User: What surface does this antibody Fv cover on its target, the putative pre-16S rRNA nuclease from Pelagibacter ubique?

Target sequence: MITIEDFKIKHTNKVRFIGLDLGSKRIGVSICDERQSIATPFKTINKTNTNELIDELKIIIKDNNIGGIIVGNPVNMDGSLGRSAQSVNDVASNISKSIDLPVILWDERLSTVGAFNLSSLLDVNVSKRVKTIDQNAAAFILQGAIDFLNN

Starting Fv: VH: EVQLVESGGGLVQPGGSLRLSCAASGFTFSSYFMNWVRQAPGKGLEWVGEIRNKALSYTTHYAESVKGRFTISRDDSKNSLYLQMNSLKTEDTAVYYCARGPEYILGSGYYGDYFDPWGQGTTVTVSS VL: DIVMTQTPLSLSVTPGQPASISCKSSQSLLDSDGKTDLNWVLQKPGQSPQRLIYEVSKRFSGVPDRFSGSGSGTDFTLKISRVEAEDVGVYYCMQGIHHPTFGQGTKLEIK

Co-folded model of the target and the binder:
């Protein structure tokens, strides 16, 4: 795995990123445009183990020119890793070992900041974007990360 | 009924090796995190390590006191948990318990908690 | 590691009287999923440990209702409303939010 700071330095023009939410009832996948500006919900994965998840991800990566994977990290508000965050770290580590792409953990406290920044930046459509994104927390995660990368 | 039965304890010299086994029955073994917990004579309980389930690719975690010396493995087809202990020290003398942790399902999270049930324990004595 | 500190370490109780054991953790045991991973374990003399309480206050199946758990954050309490002879043993608090750690244990004896 790689830090978000190291990923920001690594130059990856004209590729898409995907975002993963492992904390919902189903695994949420989001995708961004090649300009890395807008994240949208993409797909739901109904797999119950990491190896099956990795197999599905490989297909998505090949079909969509994916150059990086952003995984939501549910750290506690004090910055410590609870058992939910530890499980996500285990999954992300296994993805990183099996897929030859950058895999980044994005602090979900920063996704709360990213969702807040999205609300602040958007005018008349803030309520609509929040409702559309609320069904796929993976889009919130990816949007927070690409907003950070673009600053 | 849910059961955990440890075996493989015995007397071993410092620097030696020993392999403990835990046979599980009465539940879907592959769905649960499995743990080793030890208790030195006259002392309290000390967590030794954990092996995650298939959903988390059998990732292992260890107490600092045993890192690099102990290895946890499992065979879901045999409903069996193992503890390989190398470079044993006199401080490793304890009763070793097999203990069932929670279930984890990718995308859904945890079900259950630590620890239910516990095995009866197997005794390891590390002595010259 | 999360340090779990129990008080008292030893407790002598007249049968039928209440008992109370305090457990403090070095950090919050509240996970991002909203659950507080604080458990209580009993080890009776000559036996392996057995389950007692999970998620602060929830009794495992078969645990008498005279056992109750409470607390939040870093401060937790196990209470026995009326101690019986069968309650003798060592009580441990433990956390499951990080790799598990145990308190030192509280030995409960009948006076």
């Amino acid at each position: 795995m790689i830090t978000i700071e190291d990923f920001k330095i690594k130059h990856t023009n004209k590729v898409r990123f995907i975002g993963l939410d492992l904390g919902s009832k189903r695994i949420g996948v989001s995708i961004c445009d090649e300009r890395q500006s807008i994240a949208t919900p993409f797909k739901t994965i109904n797999k119950t183990n990491t190896n099956e998840l990795i197999d599905e991800l490989k297909i998505i990566i090949k079909d969509n020119n994916i150059g990086g994977i952003i995984v939501g990290n549910p750290v506690n508000m004090d910055g410590s890793l609870g058992r939910s965050a530890q499980s996500v770290n285990d999954v992300a580590s296994n993805i990183s070992k099996s897929i030859d792409l950058p895999v980044i953990l994005w602090d979900e406290r920063l996704s709360t900041v990213g969702a807040f920044n999205l609300s602040s930046l958007l005018d008349v459509n803030v309520s609509k974007r929040v409702k559309t994104i609320d069904q796929n927390a993976a889009a919130f995660i990816l949007q927070g990360a690409i907003d950070f990368l673009n600053n | 009924e849910v059961q955990l039965v440890e075996s493989g304890g015995g007397l071993v010299q410092p620097g030696g090796s020993l392999r403990l086994s835990c046979a599980a029955s009465g539940f879907t073994f592959s769905s649960y995190f499995m743990n080793w917990v030890r208790q030195a004579p006259g002392k309290g309980l000390e967590w030794v390590g954990e092996i995650r389930n298939k959903a988390l690719s059998y990732t292992t975690h260890y107490a600092e006191s045993v890192k690099g010396r102990f290895t946890i493995s499992r065979d879901d087809s045999k409903n069996s948990l193992y503890l390989q202990m190398n470079s044993l020290k006199t401080e490793d003398t304890a009763v070793y318990y097999c203990a069932r942790g929670p279930e984890y399902i990718l995308g859904s999270g945890y079900y259950g908690d630590y620890f239910d049930p516990w095995g009866q324990g197997t005794t390891v004595t590390v002595s010259s | 590691d999360i340090v779990m500190t129990q008080t008292p370490l030893s407790l002598s109780v007249t049968p039928g009287q209440p008992a109370s054991i305090s457990c403090k953790s070095s950090q919050s045991l509240l996970d991002s999923d909203g659950k507080t991973d604080l458990n209580w374990v009993l080890q009776k003399p000559g036996q392996s440990p057995q389950r007692l309480i999970y998620e602060v206050s929830k009794r495992f199946s078969g645990v008498p209702d005279r056992f109750s758990g409470s607390g939040s954050g870093t401060d937790f309490t196990l209470k026995i409303s009326r101690v019986e002879a069968e309650d003798v043993g060592v009580y441990y608090c433990m956390q499951g939010i990080h790799h598990p750690t145990f308190g030192q244990g509280t030995k409960l004896e009948i006076k």

Reply: It covers a patch made mostly of helices and loops, with charged and polar side chains alongside a few hydrophobic ones. Residues are numbered sequentially along each chain, and the antibody's are marked VH or VL. All structures and binding effects here are computed predictions, not experimental measurements.

User: Call the best design so far the parent. Beginning with the starting Fv, what does VH Y110N do?

Reply: Predicted binding is greatly reduced. VH Tyr110, in CDR-H3, lies against target Arg83 and Ser87 and hydrogen bonds to Ser87 and the Arg83 backbone. The mutant cannot be placed reliably, so its contacts are unknown, but asparagine is probably too small to replace the ring along this helix.

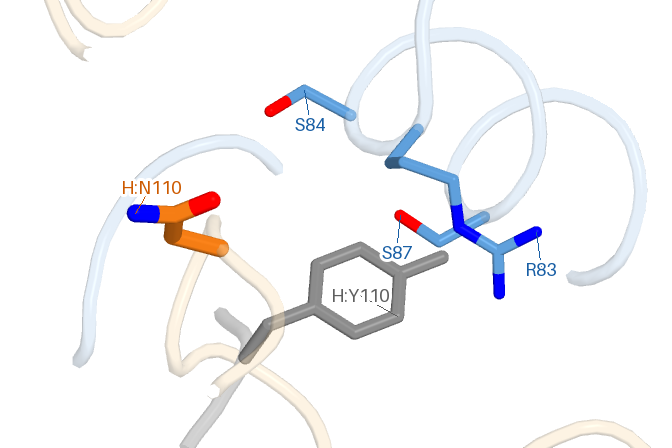
VH Y110N is shown near target Arg83, Ser84 and Ser87, with the old side chain gray, the new one orange and target residues blue. Here and below, any dashes link polar atoms that lie close in one sampled model; a bond that most other predictions lack is treated as absent in the text.

User: What about VH K54T + VH G112D?

Reply: Predicted binding is essentially unchanged, and the parent stays. VH Lys54 in CDR-H2 rests against target Asn49, which threonine only grazes. At VH position 112 in CDR-H3, aspartate has as little contact with target Arg83 as glycine does, despite its complementary charge. Hydrogen bonds appear from VH His61 to target Asp90 and from VL Gln27 to target Ser80, with no net benefit.

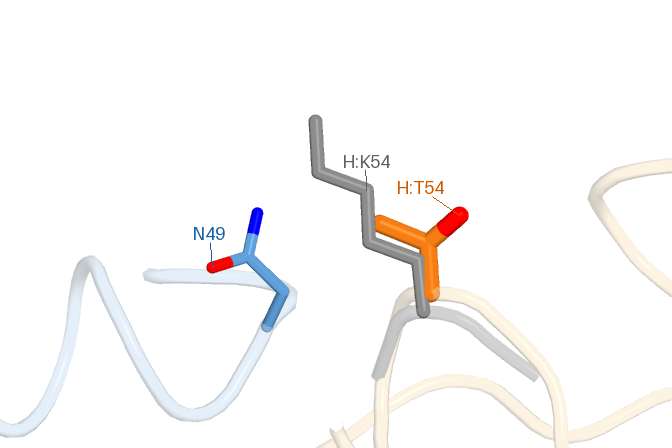
VH K54T is shown beside target Asn49.

User: How does VH Y110W + VL G96S fare?

Reply: This mutant is a far better predicted binder and becomes the parent. VH Trp110 keeps the tyrosine's packing and hydrogen bonds with target Arg83 and Ser87. In CDR-L3, VL Gly96 hardly reaches Arg83, whereas serine hydrogen bonds to it through both backbone and side chain. Elsewhere, VH Thr59 and VH His61 gain hydrogen bonds to target Asn94 and Asp90, respectively, while VL Asp31 loses its bond to the target Ser84 side chain and VL Ser32 leaves target Pro74. The broader ring and the added bonding around Arg83 may both help, but neither mutation is seen alone.

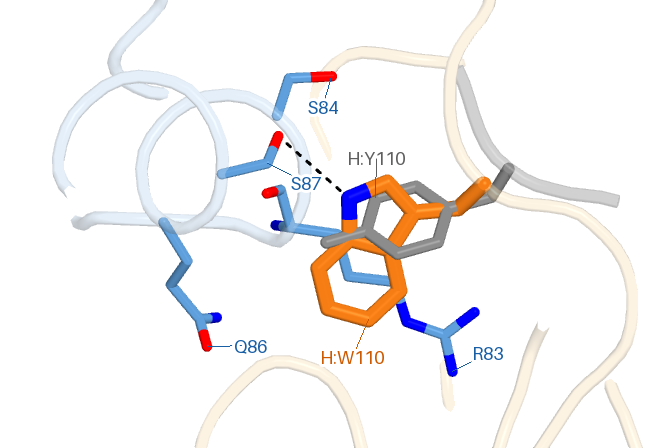
VH Y110W is shown with target Arg83, Ser84, Gln86 and Ser87.

User: What happens with VL D37F?

Reply: The calculation shows no real preference, so the mutation is not kept. VL Asp37 in CDR-L1 forms a salt bridge with target Arg83, and phenylalanine packs against that arginine instead. Aromatic rings pair well with arginine's flat, charged end, which may offset the lost bridge.

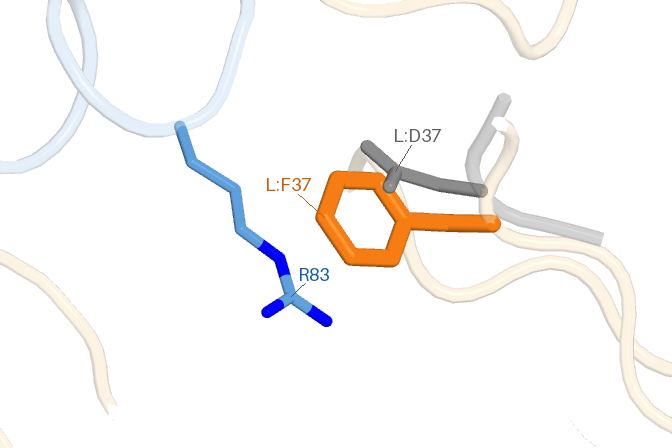
VL D37F is shown next to target Arg83.

User: And VL S32W?

Reply: It is expected to reduce affinity sharply. VL Ser32 in CDR-L1 hydrogen bonds through its backbone to Asn76 in a target loop. The mutant yields no dependable model of the complex, though a plausible explanation is that tryptophan lacks room where the two loops approach closely.

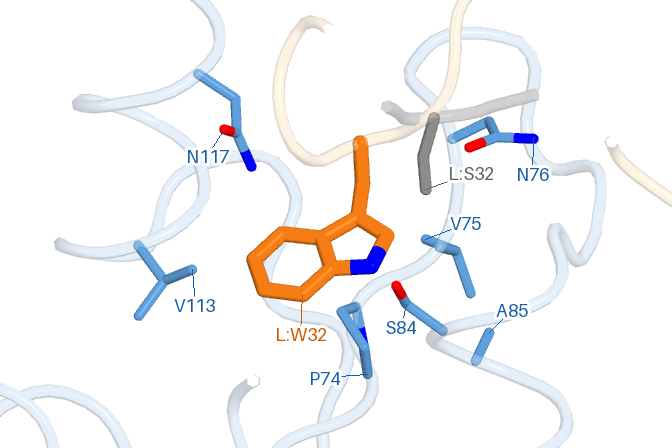
VL S32W is shown among target residues including Pro74, Val75, Asn76 and Ser84.

User: What does VL D37Y do?

Reply: Predicted binding is improved, and this mutant is the new parent. The salt bridge to target Arg83 again gives way to ring packing. VL Asp31 also gains a hydrogen bond to target Asn76, while VH Gly107 loses a backbone bond to target Arg26. Since phenylalanine only matches aspartate, the hydroxyl seems to matter, perhaps by suiting the polar surroundings, although it has no evident partner on the target.

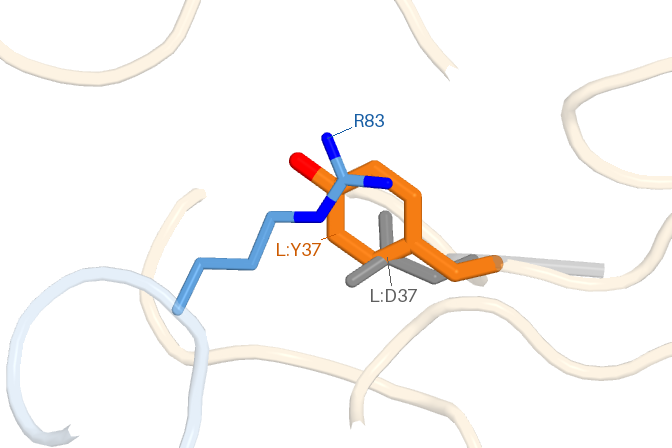
VL D37Y is shown with target Arg83.

User: How about VL S28K?

Reply: Expected affinity stays about level, and serine is retained. VL Ser28 in CDR-L1 only brushes target Asp78, and lysine does the same without forming a salt bridge. An opposite charge at the fringe of the interface apparently adds little.

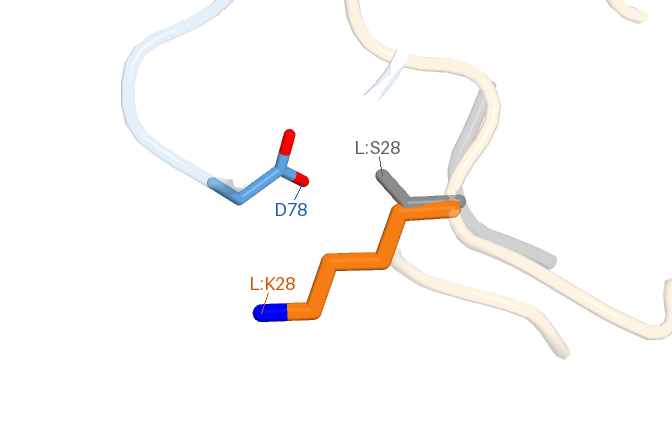
VL S28K is shown near target Asp78.

User: What comes of VL H98T?

Reply: It leaves predicted binding much the same, so the parent stands. VL His98 in CDR-L3 packs against target Gln86, while threonine makes only glancing contact with Gln86 and target Leu81. Hydrogen bonds from VH Ser57 to target Asn51 and from VH Thr59 to target Asn94 disappear. In possible compensation, VH Gly107 regains its bond to target Arg26, and VL Ile97 settles against target Gly82.

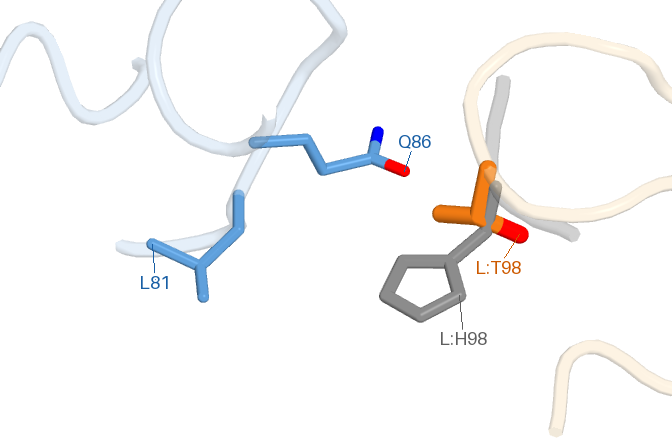
VL H98T is shown with target Leu81 and Gln86.

User: And VL H98E?

Reply: This one is disfavored by the calculation. Glutamate gives up most of the histidine's contact with target Gln86. The same hydrogen bonds come and go as with threonine, but VL Ile97 gains no packing. That difference or the negative charge could explain the poorer result.

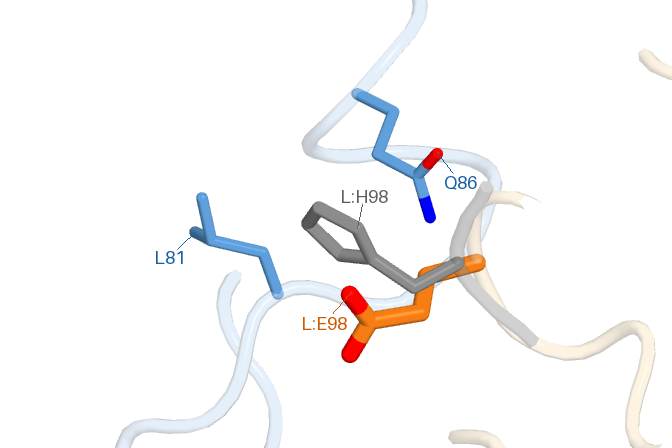
VL H98E is shown beside target Leu81 and Gln86.

User: What about VL H98Q?

Reply: It is predicted to strengthen binding slightly, and it joins the parent. Glutamine preserves the packing against target Gln86 and adds a hydrogen bond to the backbone of target Leu81. It reaches farther than threonine and, unlike glutamate, can donate a hydrogen bond, which may account for its small edge.

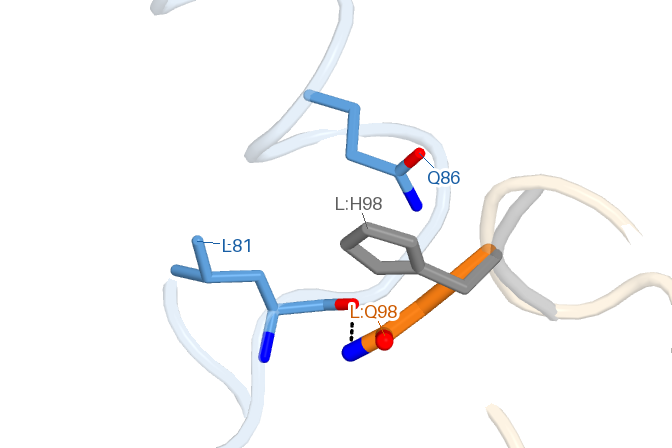
VL H98Q is shown near target Leu81 and Gln86.

User: How does VL S32T compare?

Reply: It is neither favored nor disfavored by the calculation, so serine stays. Threonine keeps the backbone hydrogen bond to target Asn76 and adds packing there, and the VH Gly107 bond to target Arg26 returns. However, VL Asp31, VH Ser57 and VH Thr59 lose their bonds to target Asn76, Asn51 and Asn94, respectively. The position seems to tolerate an extra methyl group, though not the bulk of tryptophan.

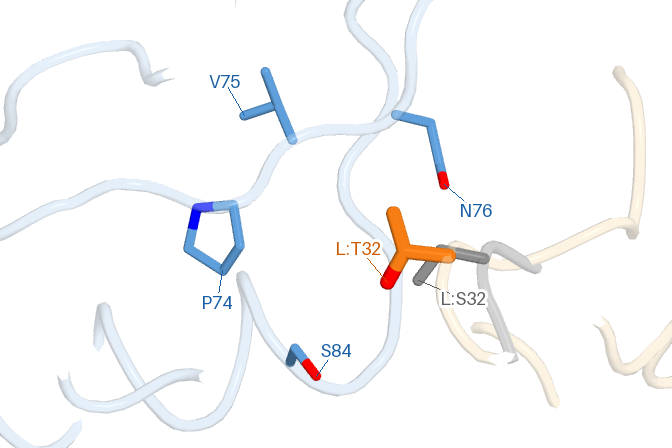
VL S32T is shown with target Pro74, Val75, Asn76 and Ser84.

User: What is the effect of VH R52L?

Reply: The mutant is a much poorer predicted binder. VH Arg52 in CDR-H2 forms a salt bridge with target Asp90, which the shorter, uncharged leucine scarcely contacts. Packing of VH Leu56 on target Ser87 and of VH Thr59 on Asp90 is also lost. Gains in CDR-H3, such as VH Leu106 against target Val91, do not compensate. The salt bridge probably helps hold CDR-H2 against the helix.

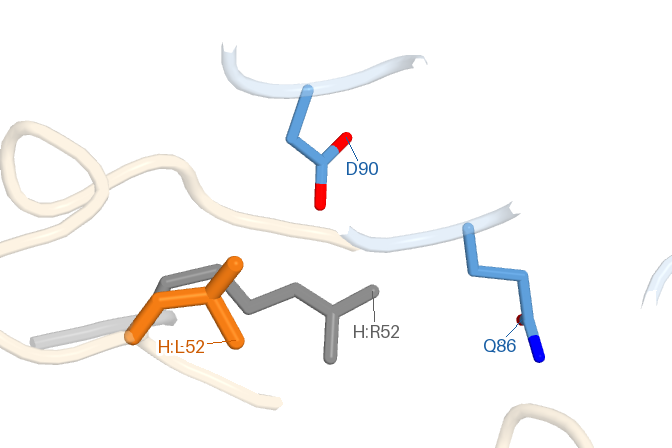
VH R52L is shown with target Gln86 and Asp90.

User: And VL Y37Q?

Reply: It is predicted to weaken binding, so tyrosine remains. Glutamine still packs against target Arg83 and even adds a hydrogen bond. But Arg83 loses its salt bridge with VH Asp113 and its bond to the VH Gly112 backbone, and VL Asp31 loses its bond to target Asn76. The tyrosine ring may help position the arginine for its VH partners.

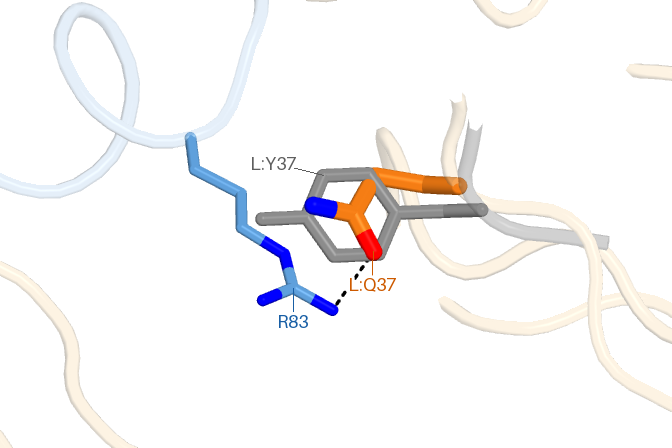
VL Y37Q is shown beside target Arg83.

User: What does VH Y114E do?

Reply: It is strongly disfavored by the calculation. VH Tyr114 in CDR-H3 has only marginal contact with target Arg83, and glutamate forms a salt bridge there. Yet CDR-H2 contacts shift. VH Arg52 gains interactions with target Gln86 and Asp90, while VH Ala55 loses its backbone pairing with target Thr50, VH Ser57 its bond to target Asn51, and VH Thr59 its packing on Asp90. The tyrosine may support the arrangement of the antibody's loops, a role that the new salt bridge would not replace.

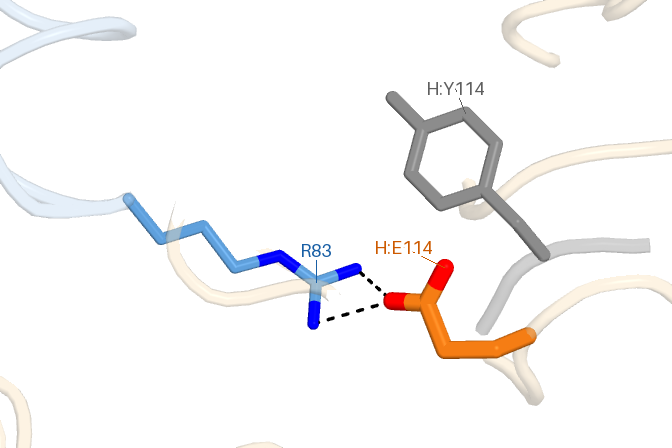
VH Y114E is shown near target Arg83.

User: Which design is best overall?

Reply: The one carrying VH Y110W + VL D37Y + VL G96S + VL H98Q. It is a far better predicted binder than the starting Fv, and its interface is modelled with moderate confidence.

Its sequence: VH: EVQLVESGGGLVQPGGSLRLSCAASGFTFSSYFMNWVRQAPGKGLEWVGEIRNKALSYTTHYAESVKGRFTISRDDSKNSLYLQMNSLKTEDTAVYYCARGPEYILGSGWYGDYFDPWGQGTTVTVSS VL: DIVMTQTPLSLSVTPGQPASISCKSSQSLLDSDGKTYLNWVLQKPGQSPQRLIYEVSKRFSGVPDRFSGSGSGTDFTLKISRVEAEDVGVYYCMQSIQHPTFGQGTKLEIK

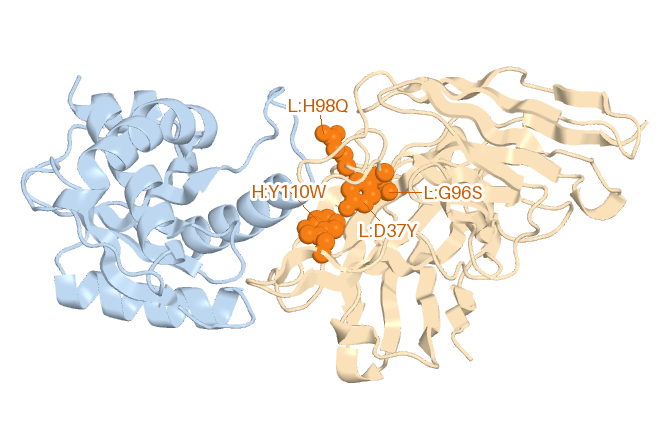
The whole final complex is shown with the target pale blue, the binder pale orange and the side chains that differ from the start as orange spheres.

User: So what does this target want from a binder?

Reply: The predictions favor surrounding target Arg83 with aromatic and polar partners from both chains: rings at VH Trp110 and VL Tyr37, a negative charge at VH Asp113, and backbone hydrogen bonds from VH Gly112 and VL Ser96. Farther along that helix, they favor the positive charge of VH Arg52 opposite target Asp90. A neutral amide at VL Gln98 is mildly preferred beside target Leu81 and Gln86, and a small side chain at VL position 32 suits the loop around target Asn76. VH Leu106 supplies hydrophobic packing against target Ile27 and Leu53, though no mutant tests it.

The calculations argue against shrinking VH position 110 to asparagine, replacing VH Arg52 with leucine, exchanging VL Tyr37 for glutamine, putting a bulky ring at VL position 32, or placing glutamate at VL position 98 or VH position 114. They also suggest that a new hydrogen bond or salt bridge to target Arg83 is a poor trade when it disturbs the contacts already holding the interface together.